# Editing a minibinder against an RNA recognition motif

The binder covered a largely hydrophobic patch on a Burkholderiaceae RNA recognition motif, where two helices and nearby loops presented leucines, valines and tyrosines bordered by charged residues. All structures and binding outcomes here were computed, not measured.

Target: MHLTVWNVPESCSEQDVREFFERELGHYAKGVTVYDAGTSNAHADLELDSDVPYVADAVARELQGRRLAGVALRVSAAPFDEEESPRG

Starting design: MSEKERELERLIREARSLIEEFERIIERAGEKSLPLVIWKAQLRYAKDMLESGEYSREELEELIEIMREAIRDARASIEAAQ

Predicted structure:
């Protein structure tokens, strides 16, 4: 199960982001991939442990606005929501 | 009132007791190095399920087992963080 993390600070490497989520989520953070790292468009994919899929929305809410390097993150439980796709 | 309704009420009471225990664990922990996000999310799930009233006895029994495991894991994590 995957969450999308927006507003990743451009000062943060993929390792910095990974360590942050490992501190916040412990072993439940199965993987972190950062896209466009080092830019103002940096964002991440966070893979949660399959043992807790029932809490994805609540986890996104708990993470919402958490600060990484002083920047408030934005978190979504739907990394590619076709219904929210800006087609048009 | 049927015996099934009485059993359901007992299970609800146990689930609430576990929720209260988990709340105390989370409040005491208060540290960033623990997976509080997951624990708070699990607590939210349990509360929402009970408040909805939309559950079977089997679902409630499963919730109780989930909560017991979450509490055990949380306590182990707190001890390991010392």
């Amino acid at each position: 199960m995957h969450l999308t993390v927006w507003n990743v600070p451009e000062s943060c490497s993929e390792q910095d982001v990974r360590e942050f989520f490992e501190r916040e989520l412990g072993h439940y953070a199965k993987g972190v991939t950062v896209y466009d790292a080092g830019t103002s468009n940096a964002h991440a994919d966070l893979e949660l442990d399959s043992d807790v899929p029932y809490v994805a929305d609540a986890v996104a809410r708990e993470l919402q606005g958490r600060r990484l390097a002083g920047v408030a993150l934005r978190v979504s439980a739907a990394p590619f929501d076709e219904e929210e796709s800006p087609r048009g | 009132m049927s015996e099934k309704e009485r059993e359901l009420e007992r299970l609800i009471r146990e689930a609430r007791s576990l929720i209260e225990e988990f709340e105390r664990i989370i409040e005491r922990a208060g540290e960033k190095s623990l997976p509080l996000v997951i624990w708070k999310a699990q607590l939210r799930y349990a509360k929402d399920m009970l408040e909805s009233g939309e559950y079977s006895r089997e679902e409630l029994e499963e919730l109780i087992e989930i909560m017991r495991e979450a509490i055990r894991d949380a306590r182990a994590s707190i001890e390991a963080a010392q």

The 82-residue binder had three helices and met the target mainly through helix 2. Each trial edited the best design so far, called the reference, which was initially the starting design.

## Trial 1: V37->W/D48->H/D73->N

Binder V37, in helix 2, nestled among target L25, V59, E62 and L63. Binder D48 (helix 2) and D73 (helix 3) grazed target R61 and Y28, respectively. In this variant, predicted recognition was far poorer than in the reference. No reliable pose emerged; tryptophan may have overfilled valine's niche.

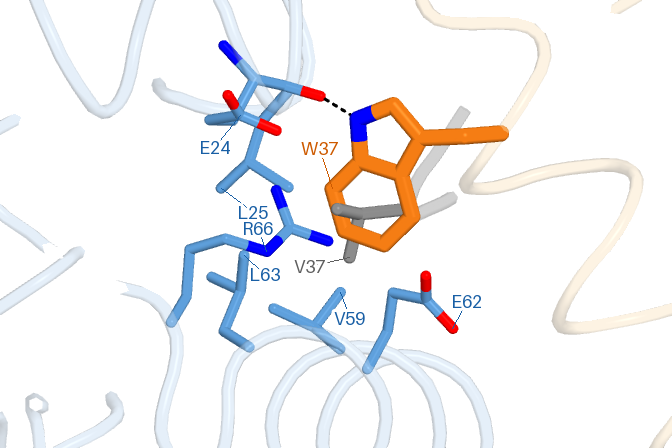
V37->W near target L25, V59, E62 and L63, with the old side chain gray, the new one orange and target residues blue. In every panel, a dashed line is a polar contact in that particular model; only those that persist from model to model count as bonds in the text.

## Trial 2: L34->R/I38->V/D48->E

On binder helix 2, I38 rested against target L25 and Y28, while L34 brushed target R23 and E24, and D48 target R61. The variant's predicted affinity sank below the reference's. Its placement was uncertain, but lost hydrophobic surface plausibly contributed.

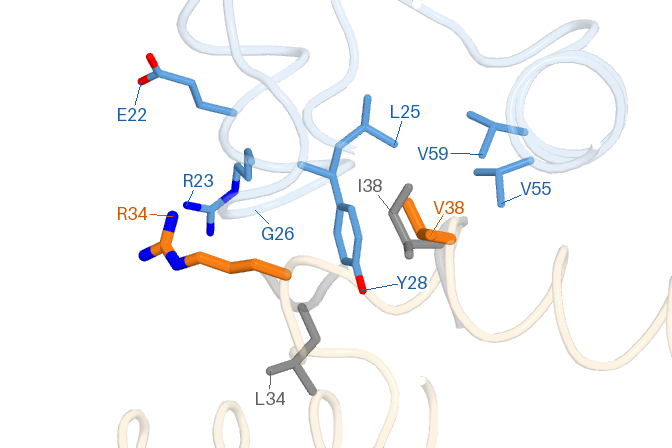
I38->V and L34->R near target R23, L25 and Y28.

## Trial 3: S17->E/V37->T/R44->A

Binder S17 (helix 1) lacked steady contacts, V37 occupied its niche, and R44 (helix 2) touched target A58 near target R61. This variant was predicted to bind about as well as the reference, which was retained. Binder T37 lost target V59 but hydrogen-bonded to the target's E24 backbone, while binder A44 lost contact. Gains and losses may have cancelled.

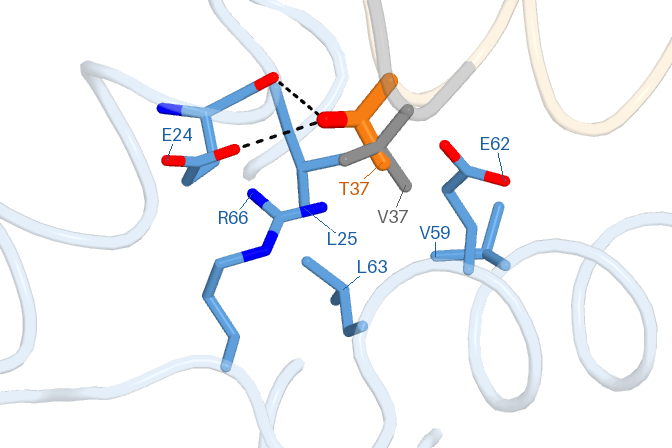
V37->T near target E24, L25, E62 and L63.

## Trial 4: P35->N/Q42->E/Y45->G

On binder helix 2, P35 touched target L25 and Y28. Binder Q42 and Y45 both met target Y54, the glutamine with a hydrogen bond. As a result of these edits, much predicted affinity was lost. No dependable complex emerged; glycine may have both removed aromatic packing and loosened the helix.

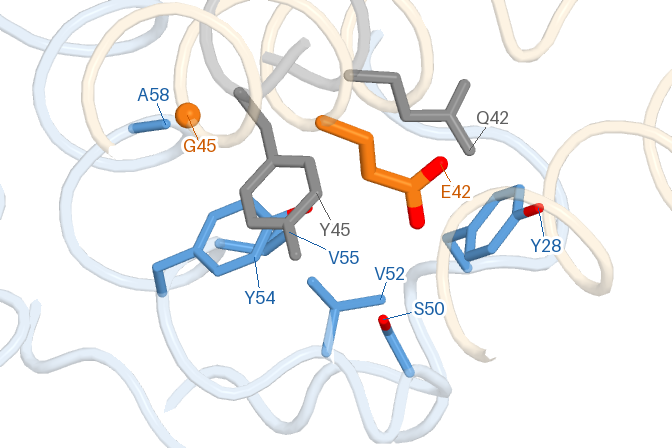
Q42->E and Y45->G near target V52, Y54 and V55.

## Trial 5: V37->I/Y45->L/D73->R

Binder V37 sat in its niche, Y45 leaned on target Y54, and D73 skimmed target Y28. Once the edits were introduced, the modelled interaction weakened. Without a trustworthy pose, the cause remained unclear.

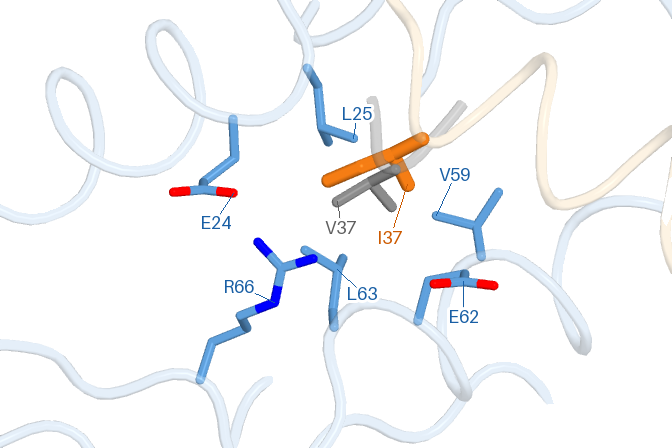
V37->I near target L25, V59, E62 and L63.

## Trial 6: I38->V/K40->M/Q42->L

Along binder helix 2, I38 met target L25 and Y28, K40 met target E62, and Q42 hydrogen-bonded to target Y54. These edits, placed in the reference, shifted predicted binding unfavorably. The pose was unresolved; reduced packing or lost polar groups could have been responsible.

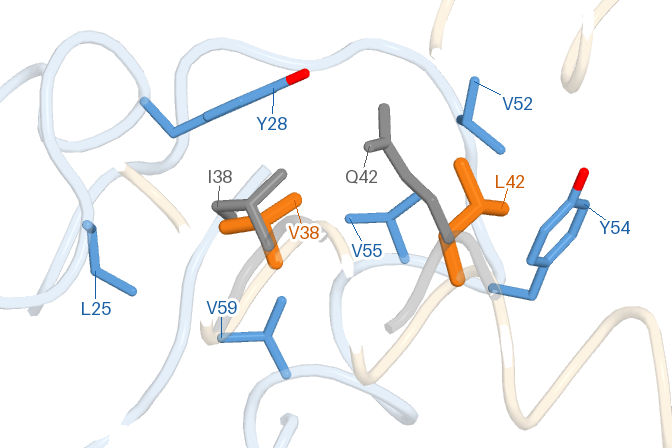
I38->V and Q42->L near target L25, Y28 and Y54.

## Trial 7: R44->Q/E79->R

Binder R44 touched target A58, close to the likewise positive target R61; binder E79 (helix 3) had no steady partner. In this variant, predicted recognition improved, and it became the reference.

The binder shifted, bringing its Q44 against target Y54, its L34 against target E24 and its I38 against target V55. Binder V37 exchanged target L25 and L63 for A58, and binder K40 left target E62. Relief of charge repulsion may have helped, though neither edit was tested alone.

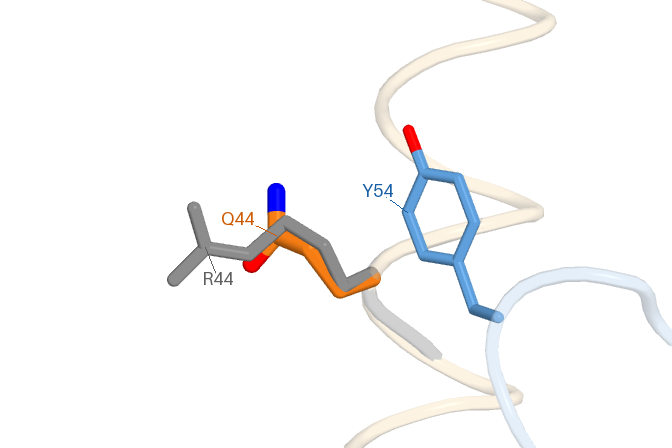
R44->Q beside target Y54, with the old binder laid onto the new pose.

## Trial 8: E3->A/G30->S/Q42->E

Binder E3 (helix 1) and G30 (a loop) lacked steady contacts, while Q42 now lay against target V52 and V55. The variant's expected affinity fell below the reference's. No pose was reliable, but a charge beside two valines could have been costly.

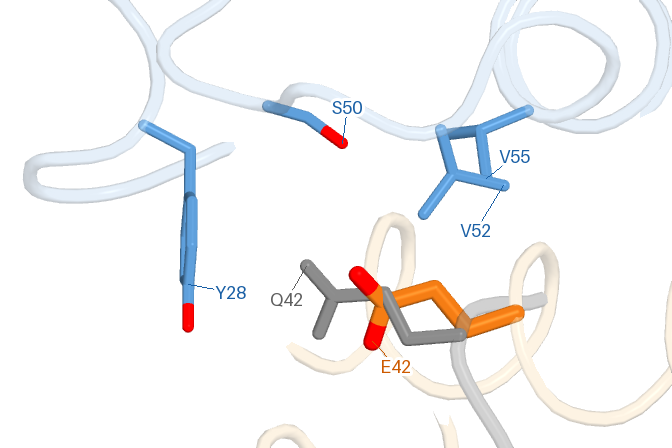
Q42->E near target S50, V52 and V55.

## Trial 9: Q44->V

Binder Q44 rested on target Y54. Put simply, the Q44->V variant was predicted to bind worse. Valine still touched that tyrosine, so the contacts did not explain the loss.

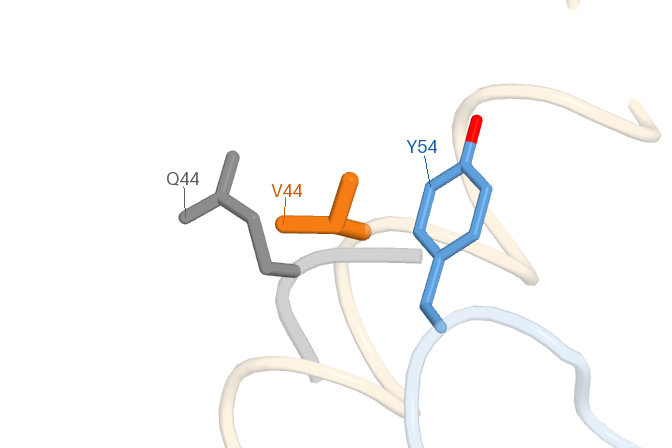
Q44->V beside target Y54.

## Trial 10: Q42->H/Q44->R

Binder Q42 touched target V52 and V55, and binder Q44 touched target Y54. With these edits, predicted affinity was neither clearly gained nor lost, and the reference stayed. Binder H42 hydrogen-bonded to target Y54, perhaps offsetting the return of binder R44 beside target R61.

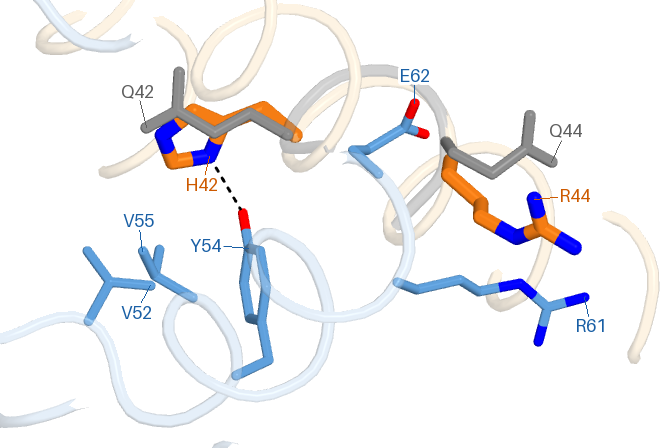
Q42->H/Q44->R near target V52, Y54 and R61, with the old binder laid onto the new pose.

## Trial 11: I38->V

Binder I38 spanned target Y28, V55 and V59. Once I38->V was introduced, the predicted interaction weakened. Valine touched target L25 and Y28 but neither target valine, suggesting that isoleucine's extra carbon helped fill this hydrophobic space.

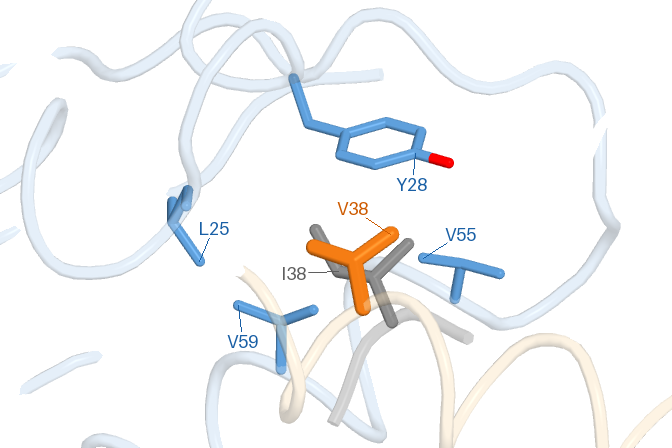
I38->V near target L25, Y28, V55 and V59.

## Trial 12: A41->M/D73->F

Binder A41 (helix 2) sat against target Y54 and V55, and binder D73 hydrogen-bonded to target H27. Placed in the reference, the pair shifted computed binding very unfavorably. No convincing pose remained. Methionine may have crowded the interface, and phenylalanine's side chain could not supply the hydrogen bond.

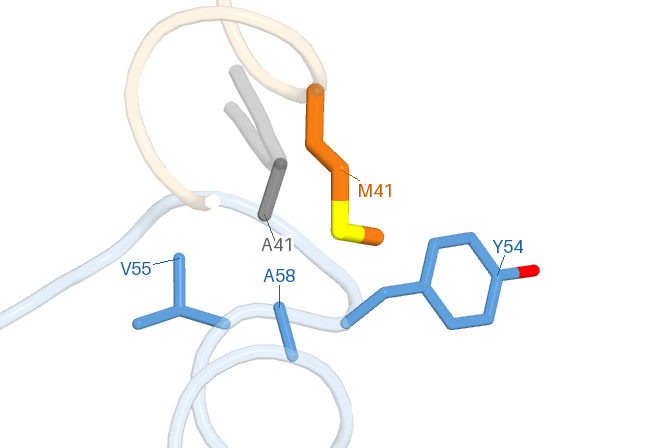
A41->M near target Y54, V55 and A58.

## Trial 13: W39->L

Binder W39, in helix 2, leaned on target Y28. In the W39->L variant, predicted recognition surpassed the reference's, and the edit was carried forward. Leucine only grazed that tyrosine, while binder L34 gained target V59. Removing bulk perhaps let the helix settle more comfortably.

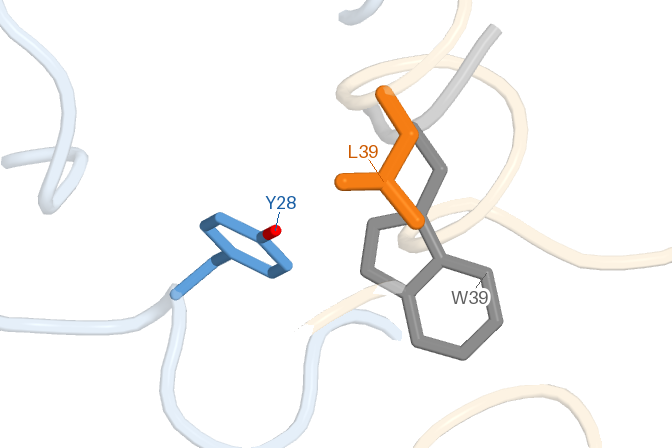
W39->L beside target Y28.

## Trial 14: Q42->M

Binder Q42 now hydrogen-bonded to target S50 while touching target V52 and V55. The variant's predicted affinity sank far below the reference's. Methionine kept both valine contacts but lost the hydrogen bond, a likely cause; binder L34 also lost target V59.

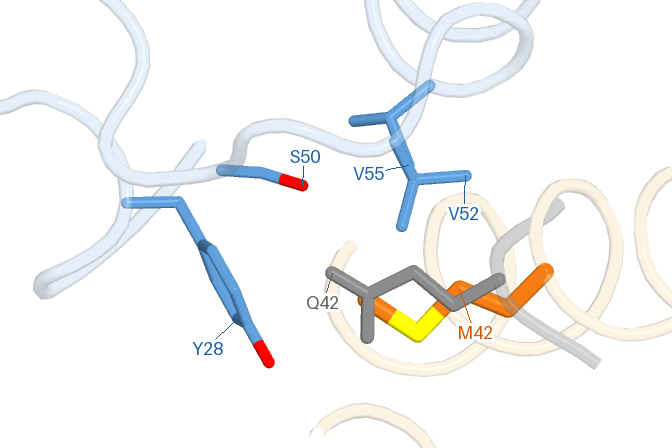
Q42->M near target S50, V52 and V55.

## Trial 15: S17->R/A29->I/K32->Y

Binder S17 in helix 1, and A29 and K32 in the following loop, had no steady target partners. This variant was predicted to bind better and became the reference. Binder Y32 lay against target E62 and hydrogen-bonded to it, although binder L34 lost target V59. Tyrosine plausibly extended the interface, but the other edits could have helped indirectly.

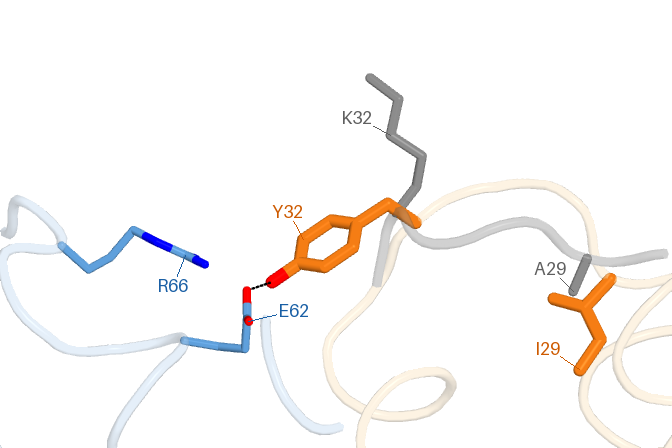
K32->Y and A29->I with target E62 and R66.

## Trial 16: I38->V/Y45->R/I66->V

Binder I38 met target Y28, V55 and V59; binder Y45 covered target V52, P53 and Y54; binder I66 (helix 3) touched target V52. As a result of the edits, predicted affinity dropped sharply. Placement became uncertain, possibly because several hydrophobic contacts were eroded together.

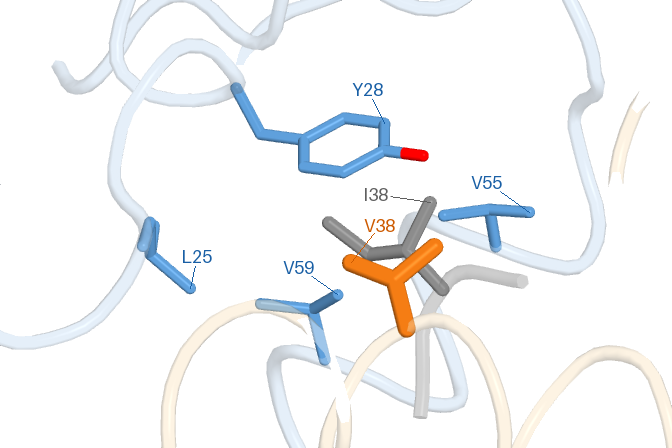
I38->V near target Y28, V55 and V59.

## Trial 17: Q42->M

In the updated reference, binder Q42 still hydrogen-bonded to target S50 and touched target V52 and V55. Once methionine was introduced, the modelled interaction weakened. It added contact with target Y28, but this apparently did not replace the lost hydrogen bond.

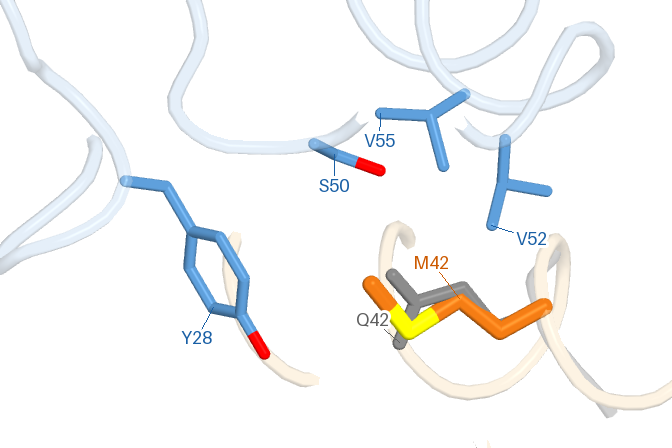
Q42->M near target Y28, S50, V52 and V55.

## Trial 18: I26->L/E27->S/I78->L

Binder I26 and E27 (helix 1) and I78 (helix 3) made no lasting target contact. These edits, placed in the reference, shifted predicted binding favorably and were kept. The new residues also lacked steady partners, so contacts left the gain unexplained.

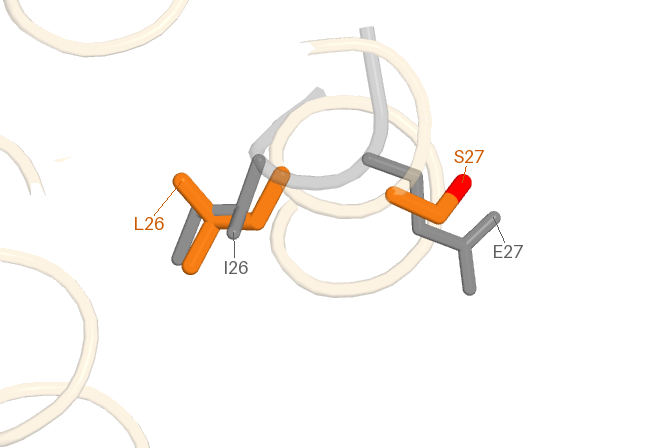
I26->L and E27->S, with no target residue close enough to draw.

## The final design

The best design came from trial 18 and combined I26->L/E27->S/I78->L with R44->Q/E79->R, W39->L and S17->R/A29->I/K32->Y. It was predicted to bind far better than the start, with a confidently modelled interface.

Final design: MSEKERELERLIREARRLIEEFERILSRIGEYSLPLVILKAQLQYAKDMLESGEYSREELEELIEIMREAIRDARASLRAAQ

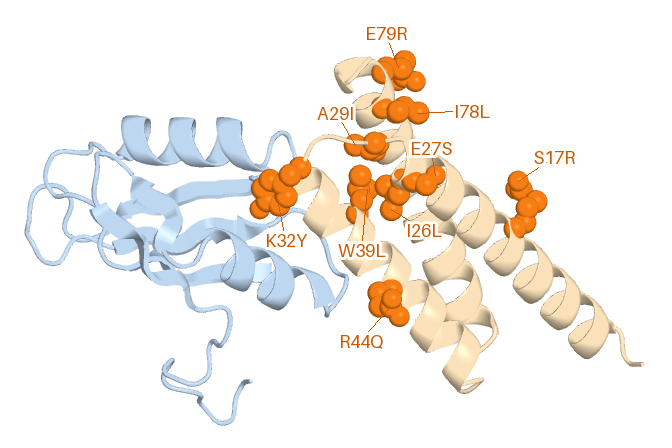
The final complex, with the target pale blue, the binder pale orange and side chains that differ from the start as orange spheres.

## What this target wants from a binder

The predictions favored a hydrophobic face on helix 2. Binder position 38 preferred isoleucine to valine against target Y28, V55 and V59. Binder L34, P35, a compact residue at 37, small A41, aromatic Y45 and helix 3's I66 completed the packing, though these were changed only in combinations.

Polar contacts accompanied that packing. At binder position 42, the predictions favored a neutral hydrogen-bonding side chain: glutamine reached target S50, and histidine was tolerated in one pairing. Glutamine also suited binder position 44, against target Y54. In the final model, binder Y32, D48 and D73 hydrogen-bonded to target E62, Y54 and Y28, respectively, although their separate contributions were untested.

Single edits to the binder argued against valine at 38 or 44, methionine at 42, and tryptophan rather than leucine at 39. Less directly, the predictions discouraged bulk at 37 or 41, negative charge at 42, and removing the aromatic ring at 45.